Designing a helical binder against an acidic, loop-rich site on pancreatic adenocarcinoma up-regulated factor

A protein surface made mostly of loops asks several things of a binder at once. The site considered here, on pancreatic adenocarcinoma up-regulated factor from Lagomorpha (the rabbits, hares and pikas), was rich in acidic side chains, which call for positive charge. Beside them lay an exposed tryptophan and a proline, which offer nonpolar surface, and an arginine, which favors a negative partner. A binder had to place basic, acidic and nonpolar groups close together without setting one against another. The binder was a small helical protein of 84 residues, and each variant carried a single substitution in the best design so far, called the current lead. No laboratory measurements stand behind this account: the structures and the binding outcomes alike are computational predictions.

Target sequence: MLLLLLALALLGTPASWAETMYGLQGEKFFSTYVDEDYDIRAVRITTNLLGQIQSIQVKVGWVWDAVYGTTGWKTQELILQPEEHITSVQGQYLLKIWRLTLCTNHSRCVEFGKAAGKPFSALPTEDGQVLKGIFGFLASPGFRSIGFRWGPLLAESLPGPACNSTQ

Starting binder sequence: MSPFEQMLALLNRLIALSKMEPSPEVDAESARAFARHKDLKAEYGASLSEEEKRILDEAKKELRRADRGYWYRKAAQAAASGSQ

Computed backbone of the complex, before any changes:
Amino acid sequence: MLLLLLALALLGTPASWAETMYGLQGEKFFSTYVDEDYDIRAVRITTNLLGQIQSIQVKVGWVWDAVYGTTGWKTQELILQPEEHITSVQGQYLLKIWRLTLCTNHSRCVEFGKAAGKPFSALPTEDGQVLKGIFGFLASPGFRSIGFRWGPLLAESLPGPACNSTQ
Amino acid sequence: MSPFEQMLALLNRLIALSKMEPSPEVDAESARAFARHKDLKAEYGASLSEEEKRILDEAKKELRRADRGYWYRKAAQAAASGSQ
């Protein structure tokens, strides 16, 4: 615990940039893949029969990252539209993570899991940031805690055509 | 082929695929090319010269442009199918 907290602090995060975790600390840390050139394009979450979240997987660019967690009963996907990014997360935990609600810059929210326990809201520390990754501690099964990596929109070249209309 | 040449070829392949009509076959090929490029970058990226990095960055800019077009066309296909 102490070494992990020291390592996070020593990674050069100013106090205003410290990443927050929601839930209880555990021993099995996970962190989703983050790419310098591509953002999350989809999220896949599996729940068990009680509606508790059992696994999380993100798609970055064209590639699905590893599945974190265990298999469950029902899988839901949030497939992001072009220029759509996740800008806030709400959730609930009761000893484990039960619900996550992912909200986008397209004014839509998708709920995963059932309501249980204490609510939380996760927002970026700076305006205009979008979700880059998900991390936390695994349980057996499900998630002990969860946190979110926020970052700026990827840099773009000078404006080009939004759609190809002149072939 | 050197690792640099392989990376550039994969970016150029991704650009070409992104100009095609969206399909599951194009998606699968793009995923394979992207995964291969990601692996090469992880293994050899630190050893690239500044000129090699500059050339790859220019290709990435072109790819982001083509990929945006592909993504919009794919979204339009899905909307048309979902209107059934």

In the starting model, the binder met the target with its second and third helices. On helix 2, Ser30 and Phe34 lay against the target's Trp62, with Phe34 also touching the target's Tyr38 and Val63, while Lys41 paired with the target's Glu36 and Asp37. On helix 3, the binder's Lys60, Arg64 and Arg68 formed salt bridges with target acids, and Asp67 paired with the target's Arg41. Farther along, the binder's Trp71, Tyr72 and Ala75 covered the target's Pro82. This design was the first current lead.

The first variant carried K61L, on helix 3 of the binder, and its computed binding stayed about level with the current lead. Lys61 had made no steady contact with the target. Leu61 rested against the target's Ser157 and Leu158, a reasonable place for a nonpolar side chain, yet the added contact brought no clear predicted gain. The lead was kept unchanged.

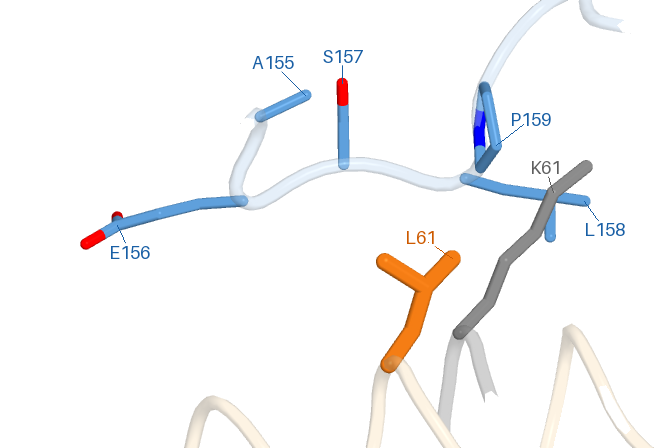
Close-up of K61L, with the old side chain in gray, the new one in orange and the target's residues, among them Ser157 and Leu158, in blue. Throughout, dashed lines are the polar contacts of just the one model drawn; the description keeps to bonds found in a majority of the models.

R64F, also on helix 3, ranked about the same as the current lead. Arg64 had formed a salt bridge with the target's Asp37; Phe64 gave that up and lay against the target's Glu156 instead. The binder's Lys60 also lost its salt bridge with the target's Glu36. Losing charge pairs at an acidic site might be expected to cost something, and the contacts do not explain why the prediction barely moved. The substitution was not carried forward.

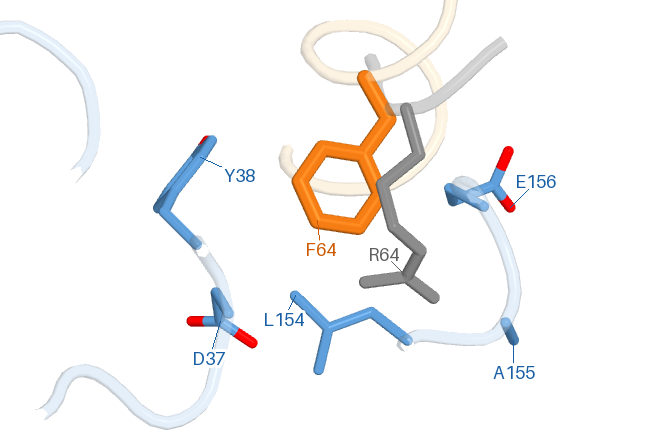
Close-up of R64F, with the target's Asp37, Tyr38 and Glu156 among the residues drawn.

With F34K, on helix 2, the variant came out behind in the prediction. Phe34 had covered the target's Tyr38, Trp62 and Val63. For Lys34 the model could not settle on a reliable placement of the binder, so no new contacts can be described. A likely reason is that a charged side chain was a poor replacement for an aromatic one against so nonpolar a patch. Phe34 stayed in the lead.

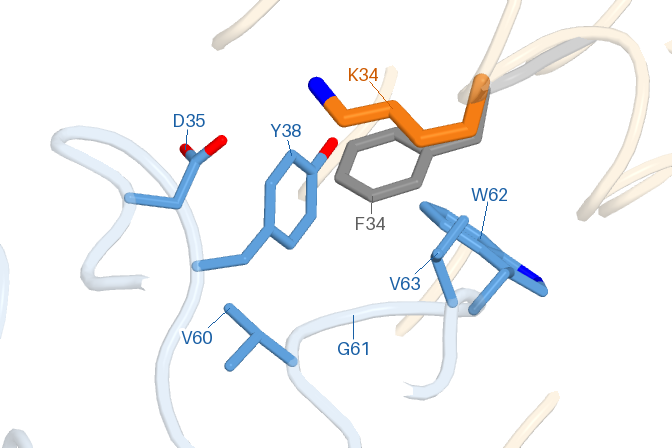
Close-up of F34K, the variant laid onto the earlier design's pose, with the target's Tyr38, Trp62 and Val63 among the residues drawn.

D67P, in the middle of helix 3, ranked far lower than the current lead. Asp67 had paired with the target's Arg41 and touched the target's Trp62. With Pro67, the complex could no longer be modelled with confidence. Proline fits poorly inside a helix, so the substitution probably disturbed the binder itself as well as removing the negative charge; this variant cannot separate the two effects. Asp67 was retained.

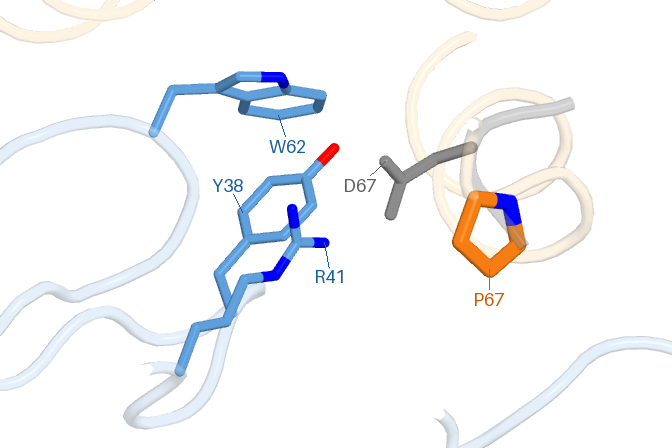
Close-up of D67P, the variant laid onto the earlier design's pose, with the target's Tyr38, Arg41 and Trp62.

K61H returned to a position already visited, and again there was no real change in computed binding. Where Lys61 had lacked a steady partner, His61 formed a hydrogen bond with the target's Glu156. Like the leucine tried there before, it found something to touch without a predicted benefit, which suggests that this position had little influence on the result. The lead kept Lys61.

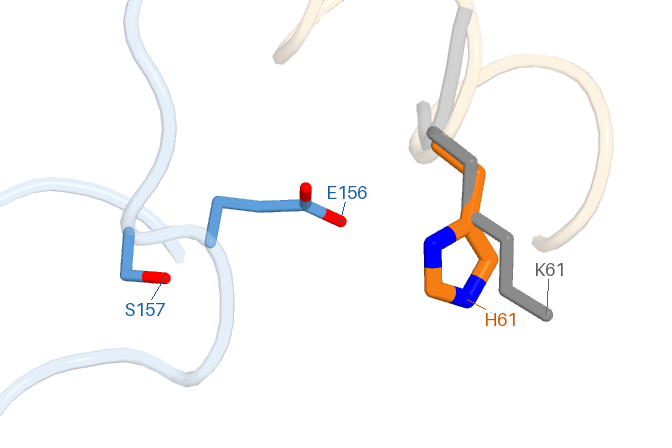
Close-up of K61H, with the target's Glu156 and Ser157.

D67I tested the same helix 3 position as the proline variant, this time with a residue that a helix accepts more readily, and it was inferior by the score. Ile67 still lay against the target's Trp62, but the salt bridge with the target's Arg41 was gone. Elsewhere, the binder's Leu14 gained contact with Trp62, while the binder's Trp71 lost its contacts with the target's Gln81 and Pro82. The missing negative charge opposite an arginine is the likeliest reason for the predicted loss. The lead did not change.

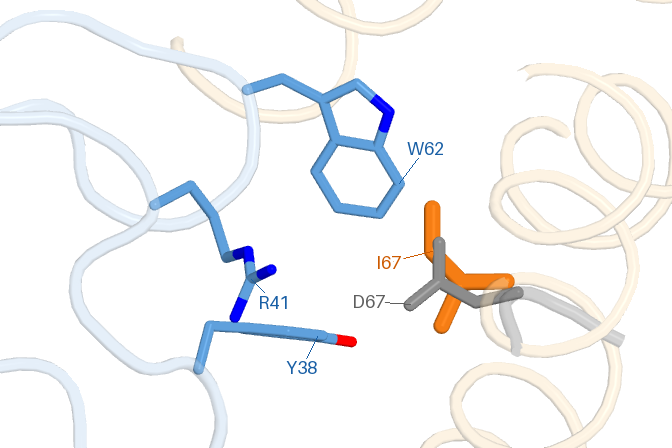
Close-up of D67I, with the target's Tyr38, Arg41 and Trp62.

A75V, toward the end of helix 3, was predicted to boost binding, and it became the current lead. The contact partner was the same before and after: both Ala75 and Val75 rested on the target's Pro82. Valine is the larger nonpolar side chain, so it may simply have covered more of the proline. From here on, the lead carried Val75.

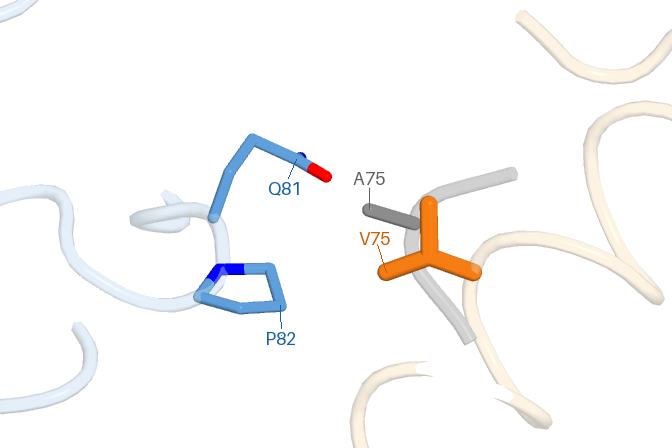
Close-up of A75V, with the target's Gln81 and Pro82.

Y72H, one helical turn or so before that position, was predicted to diminish binding. Tyr72 had touched both the target's Pro82 and its Glu83; His72 kept the proline but lost the glutamate. The binder's Phe34 picked up a contact with the target's Gly61, which did not make up the difference. Histidine is smaller than tyrosine, and that may be why it reached less of this surface. Tyr72 stayed.

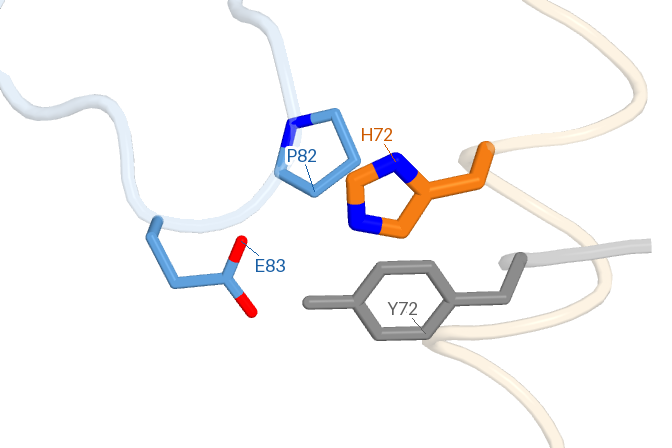
Close-up of Y72H, with the target's Pro82 and Glu83.

S30F, on helix 2, ranked far lower than the current lead. Ser30 and Phe30 both lay against the target's Trp62, so the direct contact survived. Around it, the binder's Asp67 gained a hydrogen bond to Trp62 and its Tyr70 gained packing there, while the binder's Leu63 lost its hold on the same tryptophan. The bulk of phenylalanine may have forced this rearrangement, but the contacts alone do not account for so large a predicted drop. Ser30 remained in the lead.

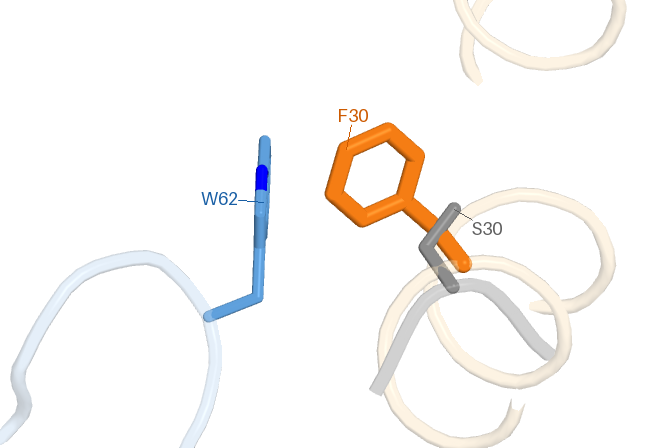
Close-up of S30F, with the target's Trp62.

K41L, at the acidic edge of the site, sent computed binding down. In the lead's model, Lys41 made only marginal contact with the target's Asp35, Glu36 and Asp37, and Leu41 had no steady contact at all. The binder's Arg64 also lost its packing against the target's Glu156. Even a loosely held lysine brings positive charge to a cluster of acids, and leucine cannot, which is a plausible reason for the result. Lys41 was kept.

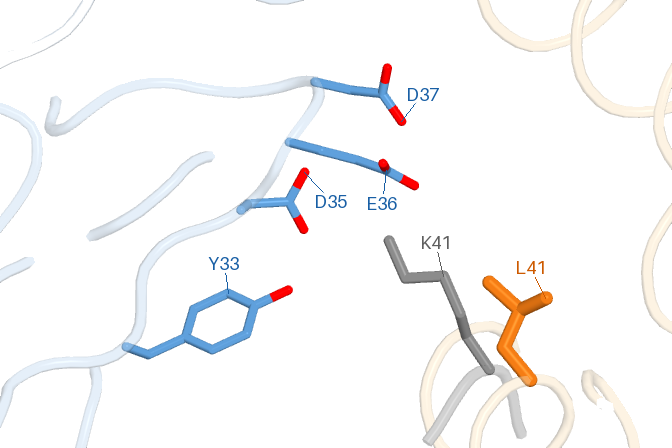
Close-up of K41L, with the target's Tyr33, Asp35, Glu36 and Asp37.

L63R, on helix 3, ranked lower than the current lead. Leu63 had packed against the target's Trp62. Arg63 left the tryptophan and turned to the target's Tyr38, gaining both a hydrogen bond and packing there. The exchange did not pay in the prediction, perhaps because nonpolar cover over Trp62 was worth more than a polar contact beside it. Leu63 stayed in place.

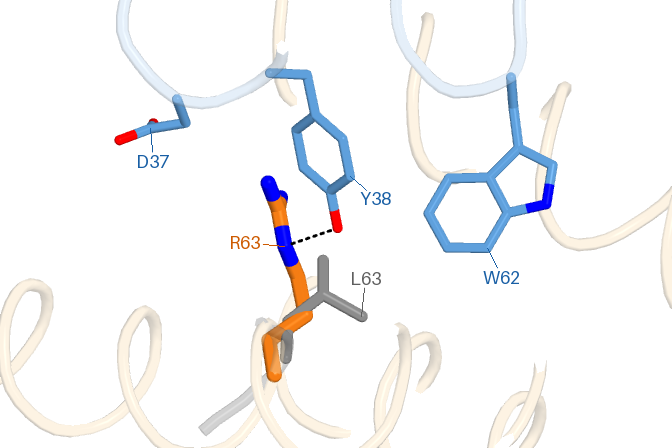
Close-up of L63R, with the target's Asp37, Tyr38 and Trp62.

W71R, also on helix 3, came out far ahead in the prediction and became the current lead. Trp71 had packed against the target's Arg41, Gln81 and Pro82. Arg71 still packed on Arg41 and Pro82, and its side chain added hydrogen bonds to the backbone of the target's Leu80 and Gln81. It also brought a positive charge close to that of Arg41, normally a drawback. The new hydrogen bonds may have outweighed it. The lead now carried Val75 and Arg71.

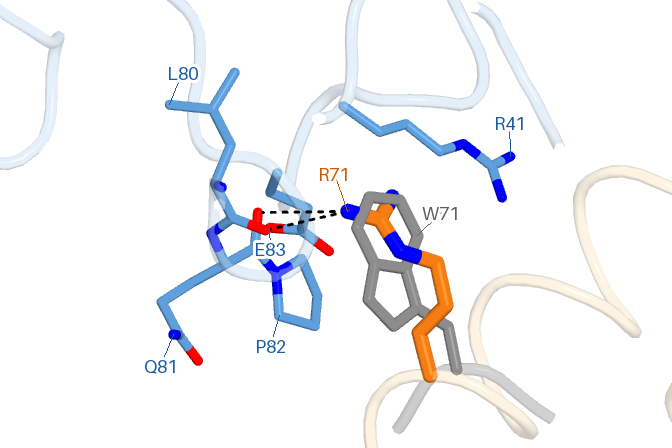
Close-up of W71R, with the target's Arg41, Leu80, Gln81 and Pro82 among the residues drawn.

D67L, tried with Arg71 now in place, was far inferior by the score. Leu67 kept its packing against the target's Trp62 but lost the salt bridge with the target's Arg41, as isoleucine had. This time the binder's Arg71 also lost its hydrogen bonds to the backbone of Leu80 and Gln81. With the aspartate gone, nothing at position 67 offset the positive charges of the target's Arg41 and the binder's Arg71, a likely contributor to the predicted loss. Asp67 was retained.

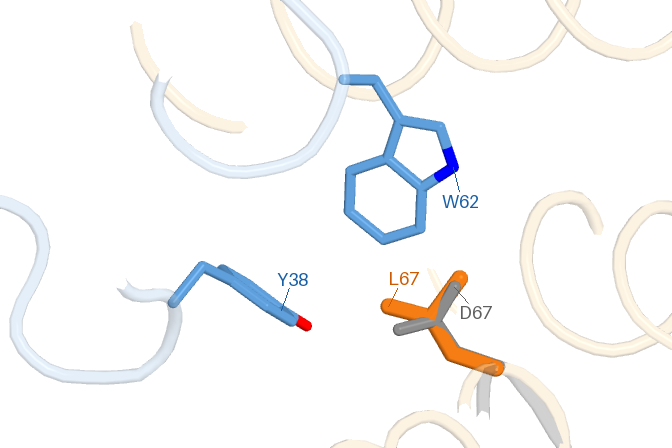
Close-up of D67L, the old binder laid onto the new pose, with the target's Tyr38 and Trp62.

S30L, back on helix 2, ranked higher than the current lead and replaced it. Ser30 and Leu30 both rested on the target's Trp62, though the binder's Leu14 lost its contact with that residue. Leucine offers more nonpolar surface than serine, which suits a tryptophan, and it is less bulky than the phenylalanine that had fared so badly here. That earlier variant was built on a lead with Trp71, however, so the two results are not a strict side-by-side comparison. The lead now carried Leu30, Arg71 and Val75.

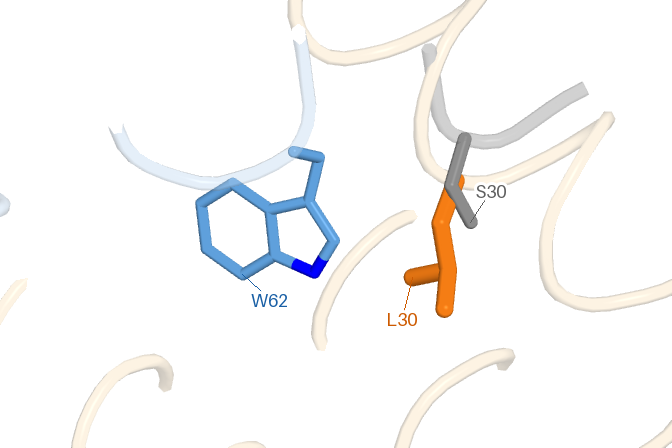
Close-up of S30L, with the target's Trp62.

F34M, on helix 2, left computed binding essentially unmoved. Phe34 had packed on the target's Tyr38, Trp62 and Val63; Met34 held all of these and added Val60 and Gly61. Around Trp62, the binder's Tyr70 and Arg71 gained packing and Asp67 exchanged packing for a hydrogen bond, while Leu63 lost its contact. Both side chains are large and nonpolar, which may be why one could stand in for the other, as lysine could not. Phe34 stayed in the lead.

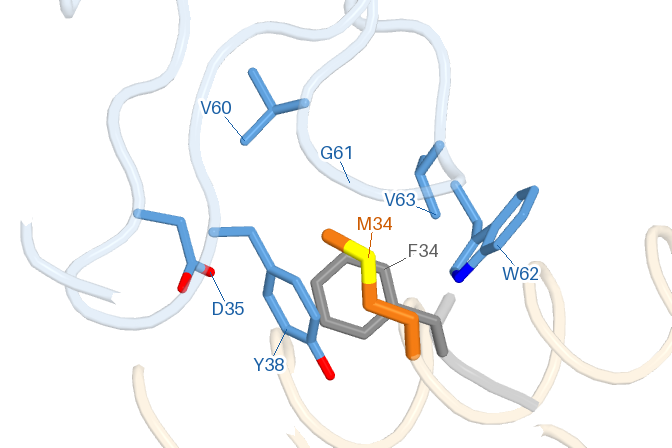
Close-up of F34M, with the target's Tyr38, Val60, Trp62 and Val63 among the residues drawn.

Q77M, near the end of helix 3, ranked level with the current lead. Neither Gln77 nor Met77 made steady contact with the target. A substitution that touches nothing on the other side has little direct means of altering binding, and the prediction agreed. The lead was unchanged.

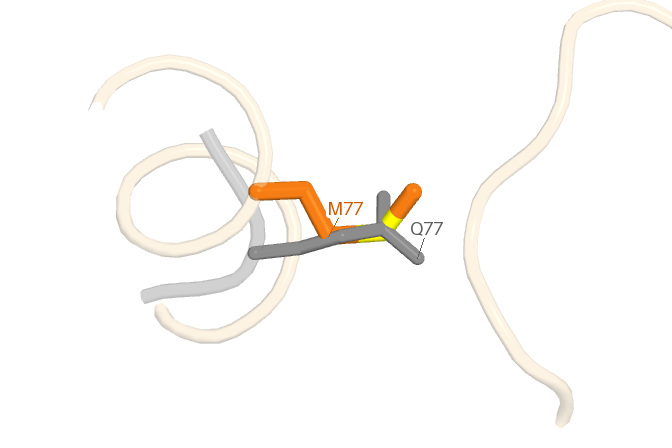
Close-up of Q77M, with no target residue close enough to be drawn.

R71L, at the helix 3 position where arginine had replaced tryptophan, ranked far lower than the current lead. Arg71 had packed on the target's Arg41 and Pro82 and formed a hydrogen bond to the backbone of Gln81. Leu71 kept only the packing on Pro82, and the binder's Arg64 lost its contact with the target's Glu156. Leucine's side chain cannot form hydrogen bonds, which probably explains part of the predicted loss. Arg71 was kept.

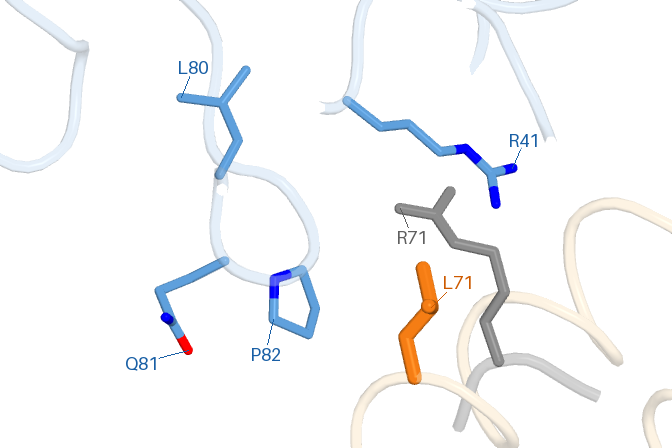
Close-up of R71L, with the target's Arg41, Leu80, Gln81 and Pro82.

The overall best design was therefore the starting binder with S30L, W71R and A75V, and it was predicted to bind far better than the start.

Final binder sequence: MSPFEQMLALLNRLIALSKMEPSPEVDAELARAFARHKDLKAEYGASLSEEEKRILDEAKKELRRADRGYRYRKVAQAAASGSQ

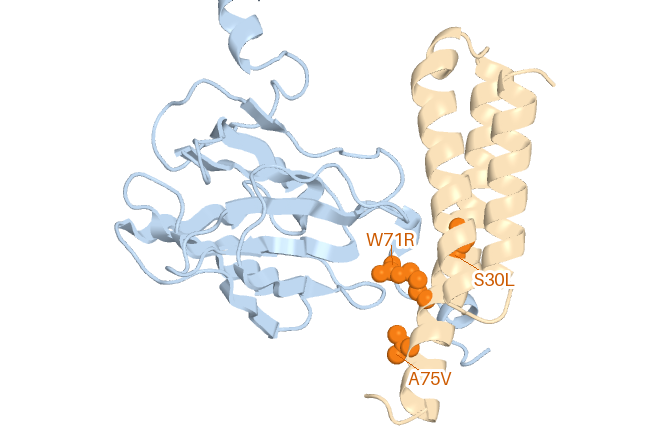
The whole final complex, with the target in pale blue, the binder in pale orange and the side chains that differ from the start shown as orange spheres.

What did this target want from a binder? The predictions favored nonpolar cover over the target's Trp62, supplied by the binder's positions 30, 34 and 63. Leucine was the best choice tried at 30, where phenylalanine ranked far lower in an earlier background. Phenylalanine and methionine served about equally at 34, and leucine was preferred to arginine at 63. Charge was unwelcome at both 34 and 63.

Position 67 called for aspartate, facing the target's Arg41. Isoleucine, leucine and proline all ranked lower there, although proline may have harmed the helix too. Position 71 favored arginine over both tryptophan and leucine, which points to hydrogen bonding with the target's backbone near Gln81 and not to nonpolar packing alone. Close by, valine at 75 and tyrosine at 72 suited the surface around the target's Pro82 better than alanine and histidine did.

Toward the target's acids, lysine at 41 was favored over leucine. In the final model, the binder's Lys60, Arg64 and Arg68 also paired with acidic residues, but positions 60 and 68 were never varied, and phenylalanine at 64 cost nothing clear in the starting background. Basic residues here are thus a sensible default, not a proven need at every position. Positions 61 and 77 tolerated the changes tried. The predictions advise against removing the aspartate at 67, giving up the arginine at 71, or placing charge against Trp62, and they also show that a new contact does not by itself bring better predicted binding.